# Shaping a nanobody against a bacterial DUF7674 protein

The nanobody covers a mostly helical surface of its target, a bacterial DUF7674 domain-containing protein. On this surface, valines and aromatic side chains form a hydrophobic patch with acidic glutamates alongside it.

Target sequence: MIDKDEMFPPILKASPSFTPMWEEFLEEWKDENDLPLYLVLGELSRHIASLVEARKVDELKEIFLIVEHWHIEGSAYVKEAATVGLLEELQGENNAVSIEAYLLTESKRWWLKVNEFWDSGKLIRES

Starting nanobody: QLQLVESGGGLVQAGGSMRLSCAASGTSILSLAGWHRQAPGKQRELVAKILGRRTGYDDSVKGRFTISRDNTKNTVYLQMNSLKVEDTAVYYCAAGDVETLEFAYWGQGTQVTVSS

Predicted structure:
Amino acid sequence: MIDKDEMFPPILKASPSFTPMWEEFLEEWKDENDLPLYLVLGELSRHIASLVEARKVDELKEIFLIVEHWHIEGSAYVKEAATVGLLEELQGENNAVSIEAYLLTESKRWWLKVNEFWDSGKLIRES
Amino acid sequence: QLQLVESGGGLVQAGGSMRLSCAASGTSILSLAGWHRQAPGKQRELVAKILGRRTGYDDSVKGRFTISRDNTKNTVYLQMNSLKVEDTAVYYCAAGDVETLEFAYWGQGTQVTVSS
């Protein structure tokens, strides 16, 4: 089980270039009991997009292995954060098509479900 | 089980504004939520939806309605500006199951009446 506190240490090891953004986030929110991780997931999304443009393939593979484990072994909070906090943000990046190529089995499944949600939202359902 | 309670509806003059609230009971955050409406004699239609920080709107309300969420209160809002008589309807809050990404929970509805 991956808990909230265990999400980012592996990310920082896989992608040391994210550390300045993480440290700025911690300093900004140092007085809060409950860190608003959804904000830093937005920063991670932009960081991933930049790594794709910089062709940091090995770093990206490690990041997406970590994200895959969030989907599989995460607590309810971590699983939701992986989909709603990260994948949703990544789909908004200009290079989302290139980012999609790094997704693994579970992260790809959720990526498609998020697309389906937004594609299906204009129809009125009757039951 | 998640229960949704709408409030804020009522009578408003055309051109006016109104804010609907949808409070969730239970422990789930409202990461996936939406507002639907049903006018007399018409089918229920999606008006606005939110997933995470991304929002979407029906073309008939774009620029006039805003969906938002306050996670500290576990509450979703629909701010309705520049109201028109055709906005008259029962408005329903809906929340989704993030495991399916489908609307699964519904409130009982709140009446919004826009008079000329």
């Amino acid at each position: 089980m991956i808990d909230k506190d265990e999400m980012f240490p592996p990310i920082l090891k896989a992608s040391p270039s994210f550390t300045p953004m993480w440290e700025e986030f911690l300093e900004e929110w140092k007085d809060e009991n409950d860190l608003p991780l959804y904000l830093v997931l937005g920063e991670l999304s932009r960081h991933i997009a930049s790594l794709v443009e910089a062709r940091k393939v090995d770093e990206l593979k490690e990041i997406f292995l970590i994200v895959e484990h969030w989907h599989i072994e995460g607590s309810a909070y971590v699983k939701e954060a992986a989909t709603v906090g990260l994948l949703e943000e990544l789909q908004g990046e200009n290079n989302a098509v290139s980012i999609e190529a790094y997704l693994l089995t579970e992260s790809k499944r959720w990526w498609l479900k998020v697309n389906e949600f937004w594609d299906s939202g204009k129809l009125i359902r009757e039951s | 089980q998640l229960q949704l309670v709408e409030s804020g509806g009522g009578l408003v003059q055309a051109g006016g504004s109104m804010r609907l609230s949808c409070a969730a009971s239970g422990t789930s955050i409202l990461s996936l939520a939406g507002w639907h409406r049903q006018a007399p004699g018409k089918q229920r239609e999606l008006v606005a939806k939110i997933l995470g920080r991304r929002t979407g709107y029906d073309d008939s309300v774009k620029g006039r309605f805003t969906i938002s969420r306050d996670n500290t209160k576990n509450t979703v809002y629909l701010q309705m500006n520049s109201l028109k008589v055709e906005d008259t309807a029962v408005y329903y809050c809906a929340a989704g199951d993030v495991e399916t990404l489908e609307f699964a929970y519904w409130g009982q509805g709140t009446q919004v009446t826009v008079s000329s």

Residues are numbered sequentially along each chain, not by an antibody scheme. Every complex here is a computed model, and every binding outcome is a prediction rather than a measurement.

At the start, binder residues L32, K49, L51 and F103 gather around target F117, while binder S31, R53 and R54 meet target E80, E89 and E88, respectively. Each step mutates the template, meaning the best design so far, and is compared with it.

## CDR2 and CDR3 around the hydrophobic patch

Step 1 combines L51I in CDR2 with F103M in CDR3. The binder carrying them is predicted to bind far less well than the template. Binder L51 normally rests against target V84, E88, F117 and W118, and binder F103 against target F117. Isoleucine moves the side-chain branch next to the backbone, and methionine removes an aromatic ring. Either could spoil the fit, but the variant has no reliable modeled placement to inspect.

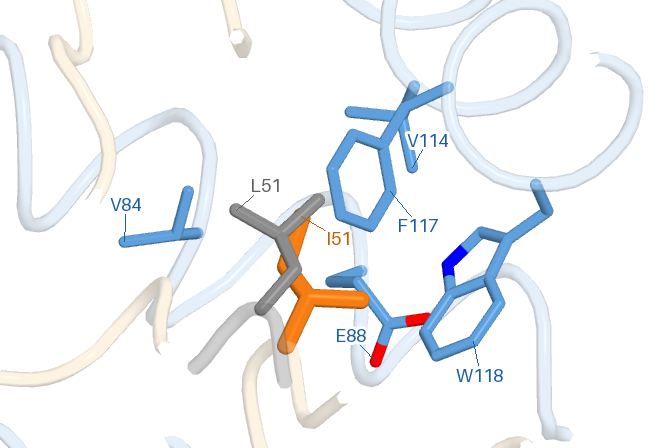
L51I is shown with target V84, E88, F117 and W118, with the old side chain in gray, the new one in orange and target residues in blue. The close-ups each come from a single predicted structure, whose polar contacts are dashed; the text goes by what most predictions agree on, which may be fewer bonds.

Step 2 makes R54W in CDR2 and T100V in CDR3. With these mutations, the predicted interaction is essentially undisturbed, and the template stays. Tryptophan gives up the salt bridge to target E88 but still touches E88 and W118, and also reaches target G92, R125, E126 and S127. Binder position 100 grazes target K113 instead of W110. Elsewhere, binder R53 gains packing against target E89, and binder F103 leaves target F117. The gains and losses may cancel.

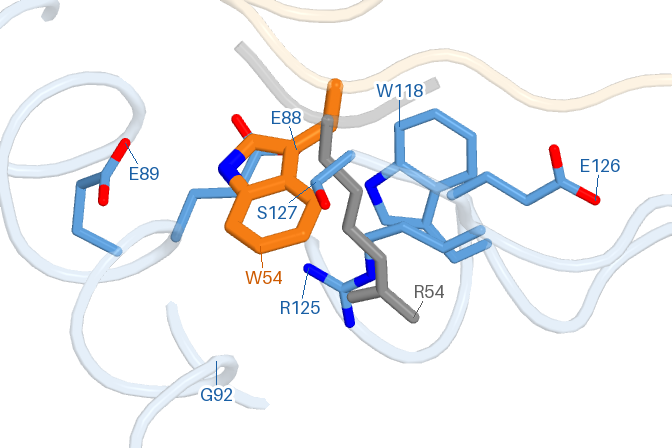
R54W is shown with target E88, G92, W118, R125, E126 and S127.

Step 3 pairs L51I with E99P in CDR3. These mutations are predicted to strongly disfavor binding. Binder E99 only brushes target W110 in the template, but proline could distort the loop, and no dependable pose emerges. L51I now appears in two large losses, which casts suspicion on it without isolating it.

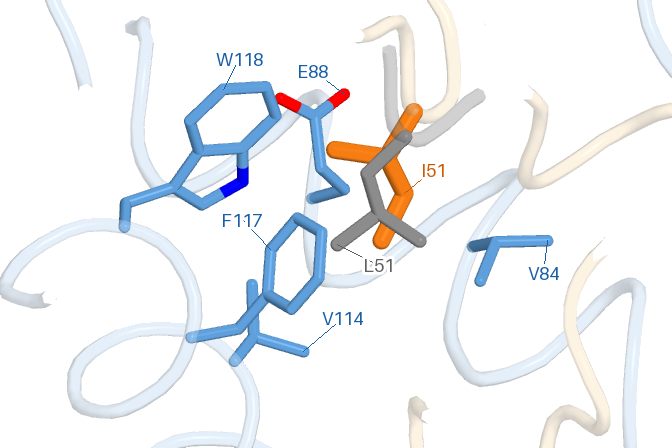
L51I is shown among target V84, E88, V114, F117 and W118.

Step 4 joins G52I in CDR2 with F103M. This variant is expected to fall far short of the template in binding. Binder G52 lies just within reach of target V84, so a branched side chain may crowd the interface or strain the loop. Losing the ring against target F117 could also contribute, and the modeled placement is too uncertain to decide.

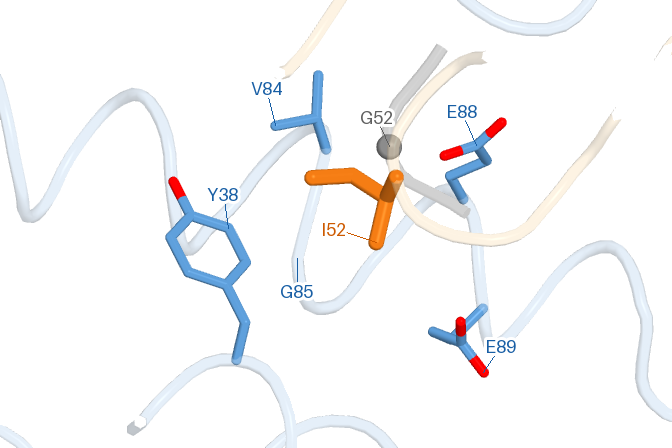
G52I is shown with target Y38, V84, G85, E88 and E89.

## CDR1 and CDR3 beside the contact surface

Step 5 introduces A33M in CDR1 and D97E in CDR3. Owing to this pair, the modeled interaction is reinforced, and both mutations enter the template. Neither position holds a steady contact with the target, before or after. Nearby, however, binder V98 gains contact with target T83 and V84, and binder L101 with target F117. Binder R54 loses its salt bridge to target E88, and binder F103 leaves target F117. The longer side chains may reseat the loops, though neither can be credited alone.

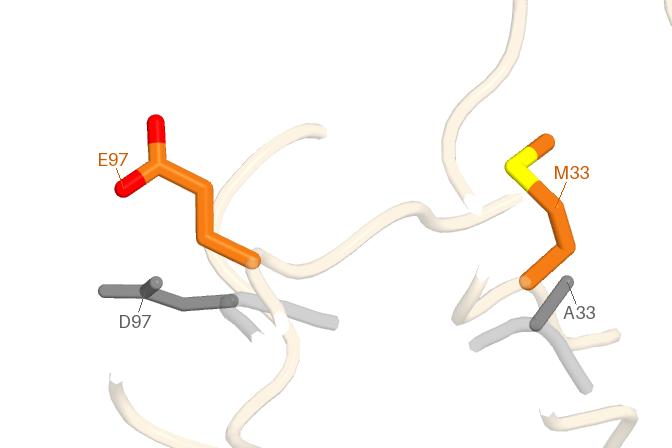
A33M and D97E are shown, with no target residue close enough to be drawn.

## CDR2 along the glutamates and aromatic rings

Step 6 makes R54A, which is predicted to disfavor binding. Alanine still touches target E88 and W118, as arginine does, so the contact partners do not explain the loss. The salt bridge is already absent from this template. A methyl group probably covers less surface, which would fit the tolerance of bulky tryptophan in step 2.

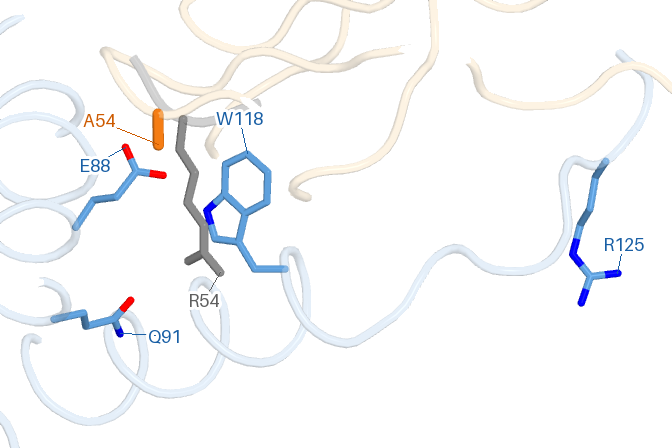
R54A is shown with target E88, Q91, W118 and R125.

Step 7 combines L51V and R54F. The binder carrying them is predicted to underperform the template by a wide margin. It adopts a different pose, in which binder V51 touches target E80 and V84, and binder F54 lies against target Y38, L41, Y77, A81, V84 and G85. Both positions have left target E88 and W118, and position 51 has also left target F117. The new hydrophobic contacts apparently cannot replace the old arrangement.

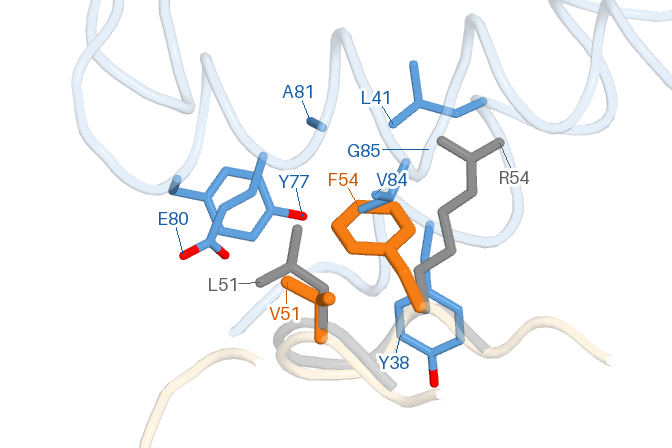
R54F and L51V are shown with target Y38, L41, Y77, E80 and V84, with the old binder laid onto the new pose.

Step 8 makes R53E, and with it the computed interaction is undermined. Binder R53 forms a salt bridge with target E89, whereas glutamate finds no lasting partner. The likely cost is the lost ion pair, perhaps with added repulsion from this acidic stretch of the target.

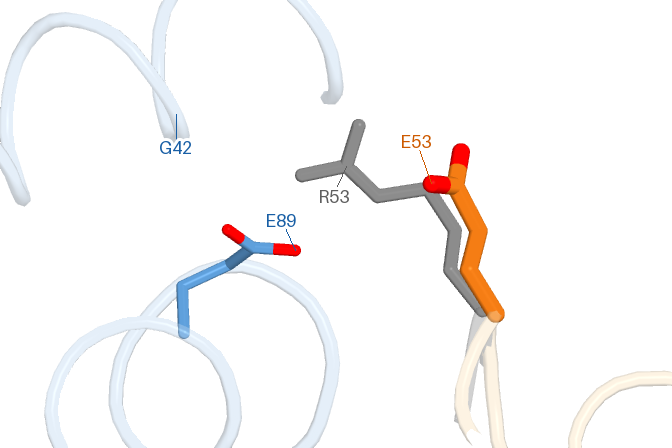
R53E is shown with target G42 and E89.

Step 9 places L51N and R54I in CDR2, where they are expected to weigh heavily against binding. No trustworthy pose is found. Asparagine puts a polar amide where leucine meets target V84, F117 and W118, while isoleucine shortens the side chain facing target E88 and W118. Burying an unpaired amide is usually costly, but the two effects cannot be separated.

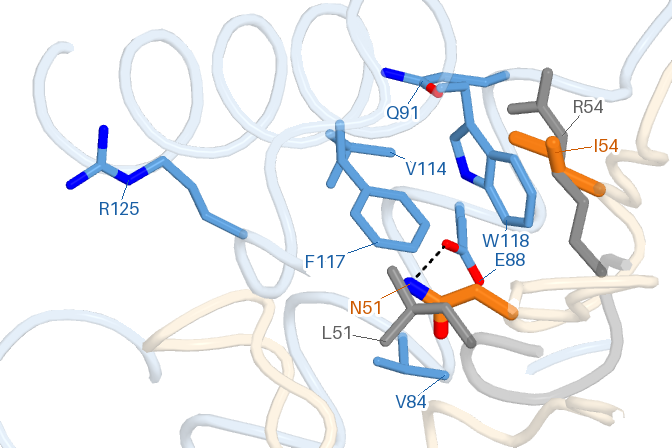
L51N and R54I are shown with target V84, E88, F117 and W118.

Step 10 makes K49M, giving a binder predicted to bind less well than the template. Binder K49 lies against target F117 and W118 and donates a hydrogen bond to the F117 backbone. Methionine keeps the packing and adds target L123, but cannot donate that bond. The polar anchor seems to be worth more than the extra nonpolar contact.

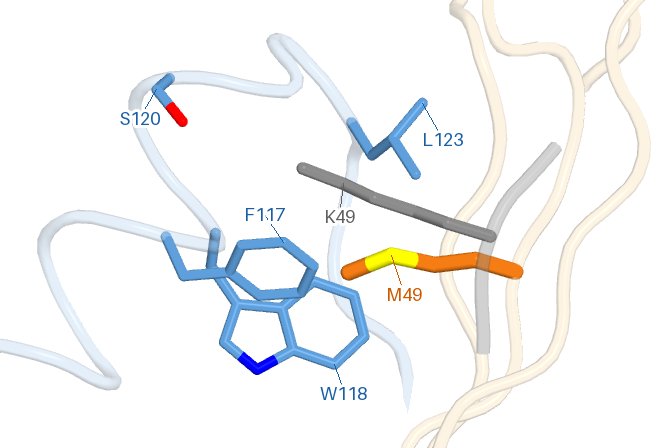
K49M is shown with target F117, W118, S120 and L123.

## CDR3 and CDR2 from target W110 to V84

Step 11 makes E99K in CDR3. As a result, the predicted interaction is strengthened, and K99 joins the template. Both side chains only graze target W110, so direct contacts do not explain the gain. A longer-range attraction to the acidic target is one possibility.

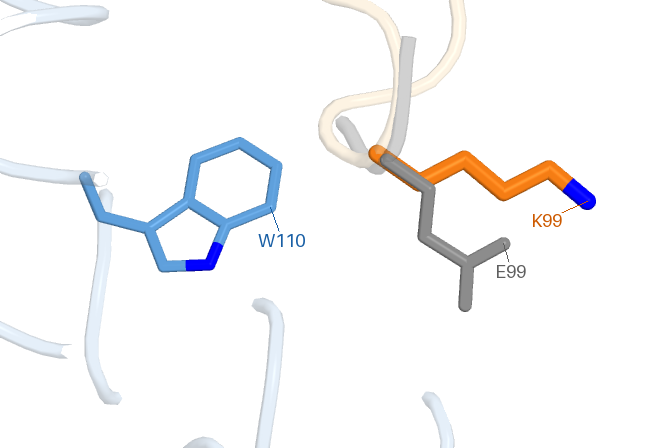
E99K is shown beside target W110.

Step 12 combines L51R in CDR2 and L101Y in CDR3, which together are predicted to disfavor binding. The binder settles into another pose. Its R51 keeps target V84 and W118 and forms a salt bridge with E88, but loses F117. Binder L101 touches target W110, K113, V114 and F117; tyrosine keeps only F117 of these, adds target V84 and I124, and hydrogen-bonds to E88. Attractive new polar contacts need not improve the interface as a whole.

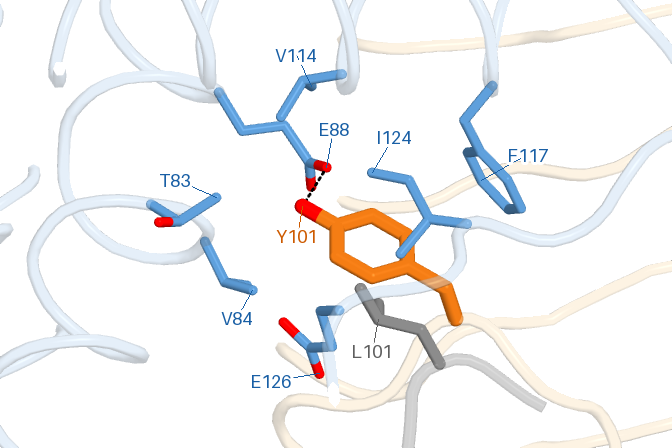
L101Y is shown with target V84, E88, F117 and I124, with the old binder laid onto the new pose.

Step 13 pairs G52I with E102I in CDR3. This binder is expected to trail the template by far in binding. Where glycine skims target V84 and E88, isoleucine presses against V84, and binder L101 loses target V114. Binder position 102 has no stable target contact in either form. Both variants containing G52I fare very poorly, suggesting a need for glycine's small size or flexibility, although neither tests it alone.

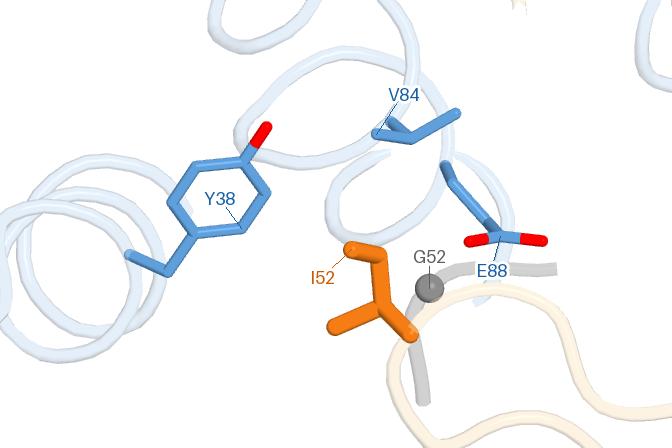
G52I is shown with target Y38, V84 and E88.

## CDR1 and CDR3 around target E80 and W110

Step 14 makes S31N in CDR1. Through this mutation the modeled interaction is reinforced, and N31 is carried forward. Serine hydrogen-bonds to target E80. Asparagine keeps that bond, adds one to target Y38, and rests against target E80 and V84. Its longer reach and its amide, which can both donate and accept hydrogen bonds, probably suit this polar edge of the patch.

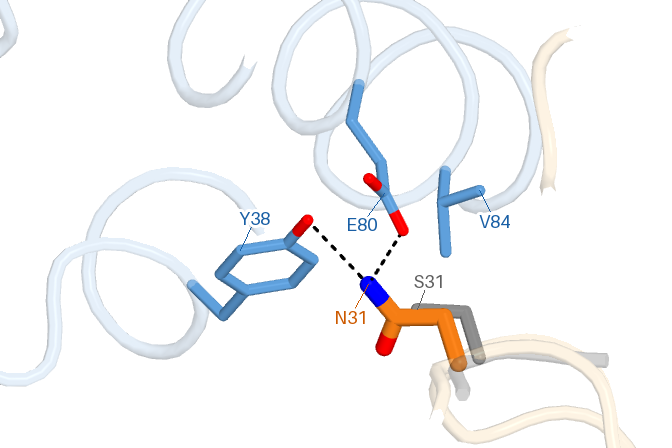
S31N is shown with target Y38, E80 and V84.

Step 15 combines L30P in CDR1 with K99E, which reverses step 11. Together they are predicted to favor binding, and both enter the template. Binder position 30 makes no steady target contact before or after, and position 99 still only brushes target W110, so the contacts offer no explanation. Since lysine beat glutamate earlier, proline may help by stiffening CDR1, but L30P is not tested alone.

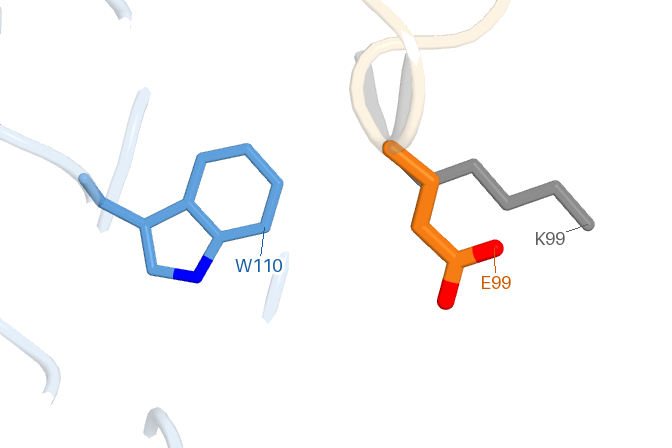
K99E is shown beside target W110.

Step 16 makes V98P in CDR3. The binder carrying it is predicted to bind far more weakly than the template. Valine lies across target E80, T83 and V84, whereas proline retains only E80, and the pose shifts. Proline's constrained backbone may pull the loop away from this helix.

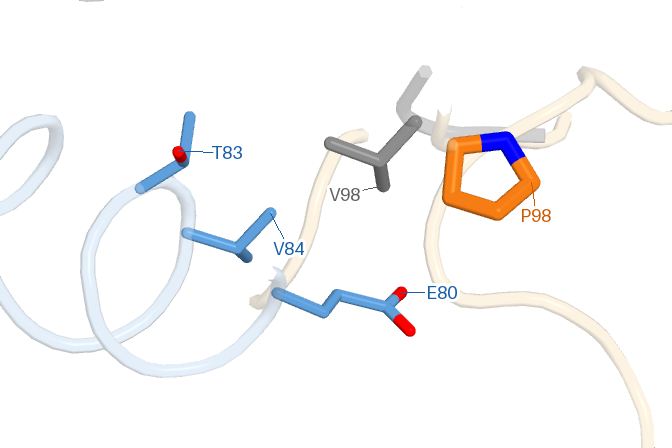
V98P is shown with target E80, T83 and V84.

## The whole interface

The best design is the template from step 15, which carries L30P, S31N, A33M and D97E, with position 99 back at its original glutamate. It is predicted to bind far better than the starting nanobody, and its interface is modeled with confidence. In that model, binder framework residues H36, R44 and W106 also meet E126 in a target loop.

Final nanobody: QLQLVESGGGLVQAGGSMRLSCAASGTSIPNLMGWHRQAPGKQRELVAKILGRRTGYDDSVKGRFTISRDNTKNTVYLQMNSLKVEDTAVYYCAAGEVETLEFAYWGQGTQVTVSS

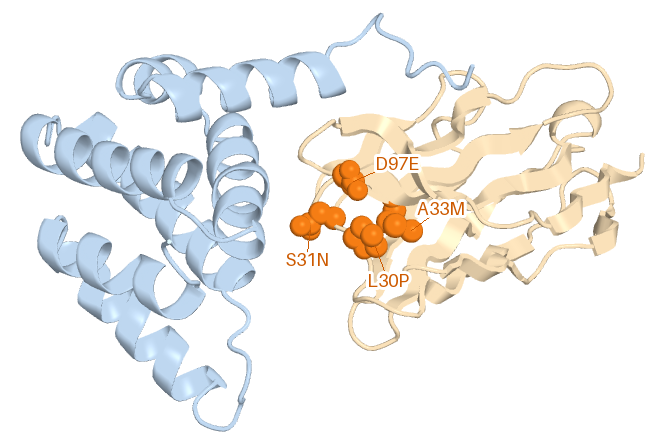
The whole final complex is shown with the target in pale blue, the binder in pale orange and side chains that differ from the start as orange spheres.

The predictions favor a binder that covers target V84, F117 and W118 with aliphatic side chains: leucine at binder position 51, valine at 98, and leucines at 32 and 101. Around this core they favor matched polar groups, with binder N31 bonding to target Y38 and E80, binder K49 to the backbone of target F117, and binder R53 pairing with target E89. Binder position 54 appears to want a large side chain against target W118. Away from direct contact, binder P30, M33 and E97 are favored in the combinations tried.

The predictions argue against methionine at binder position 49, an acid at 53, alanine at 54 and proline at 98. They also favor leaving binder L51 and G52 in place, since every variant that replaces either fares worse, although each of those also carries a second mutation.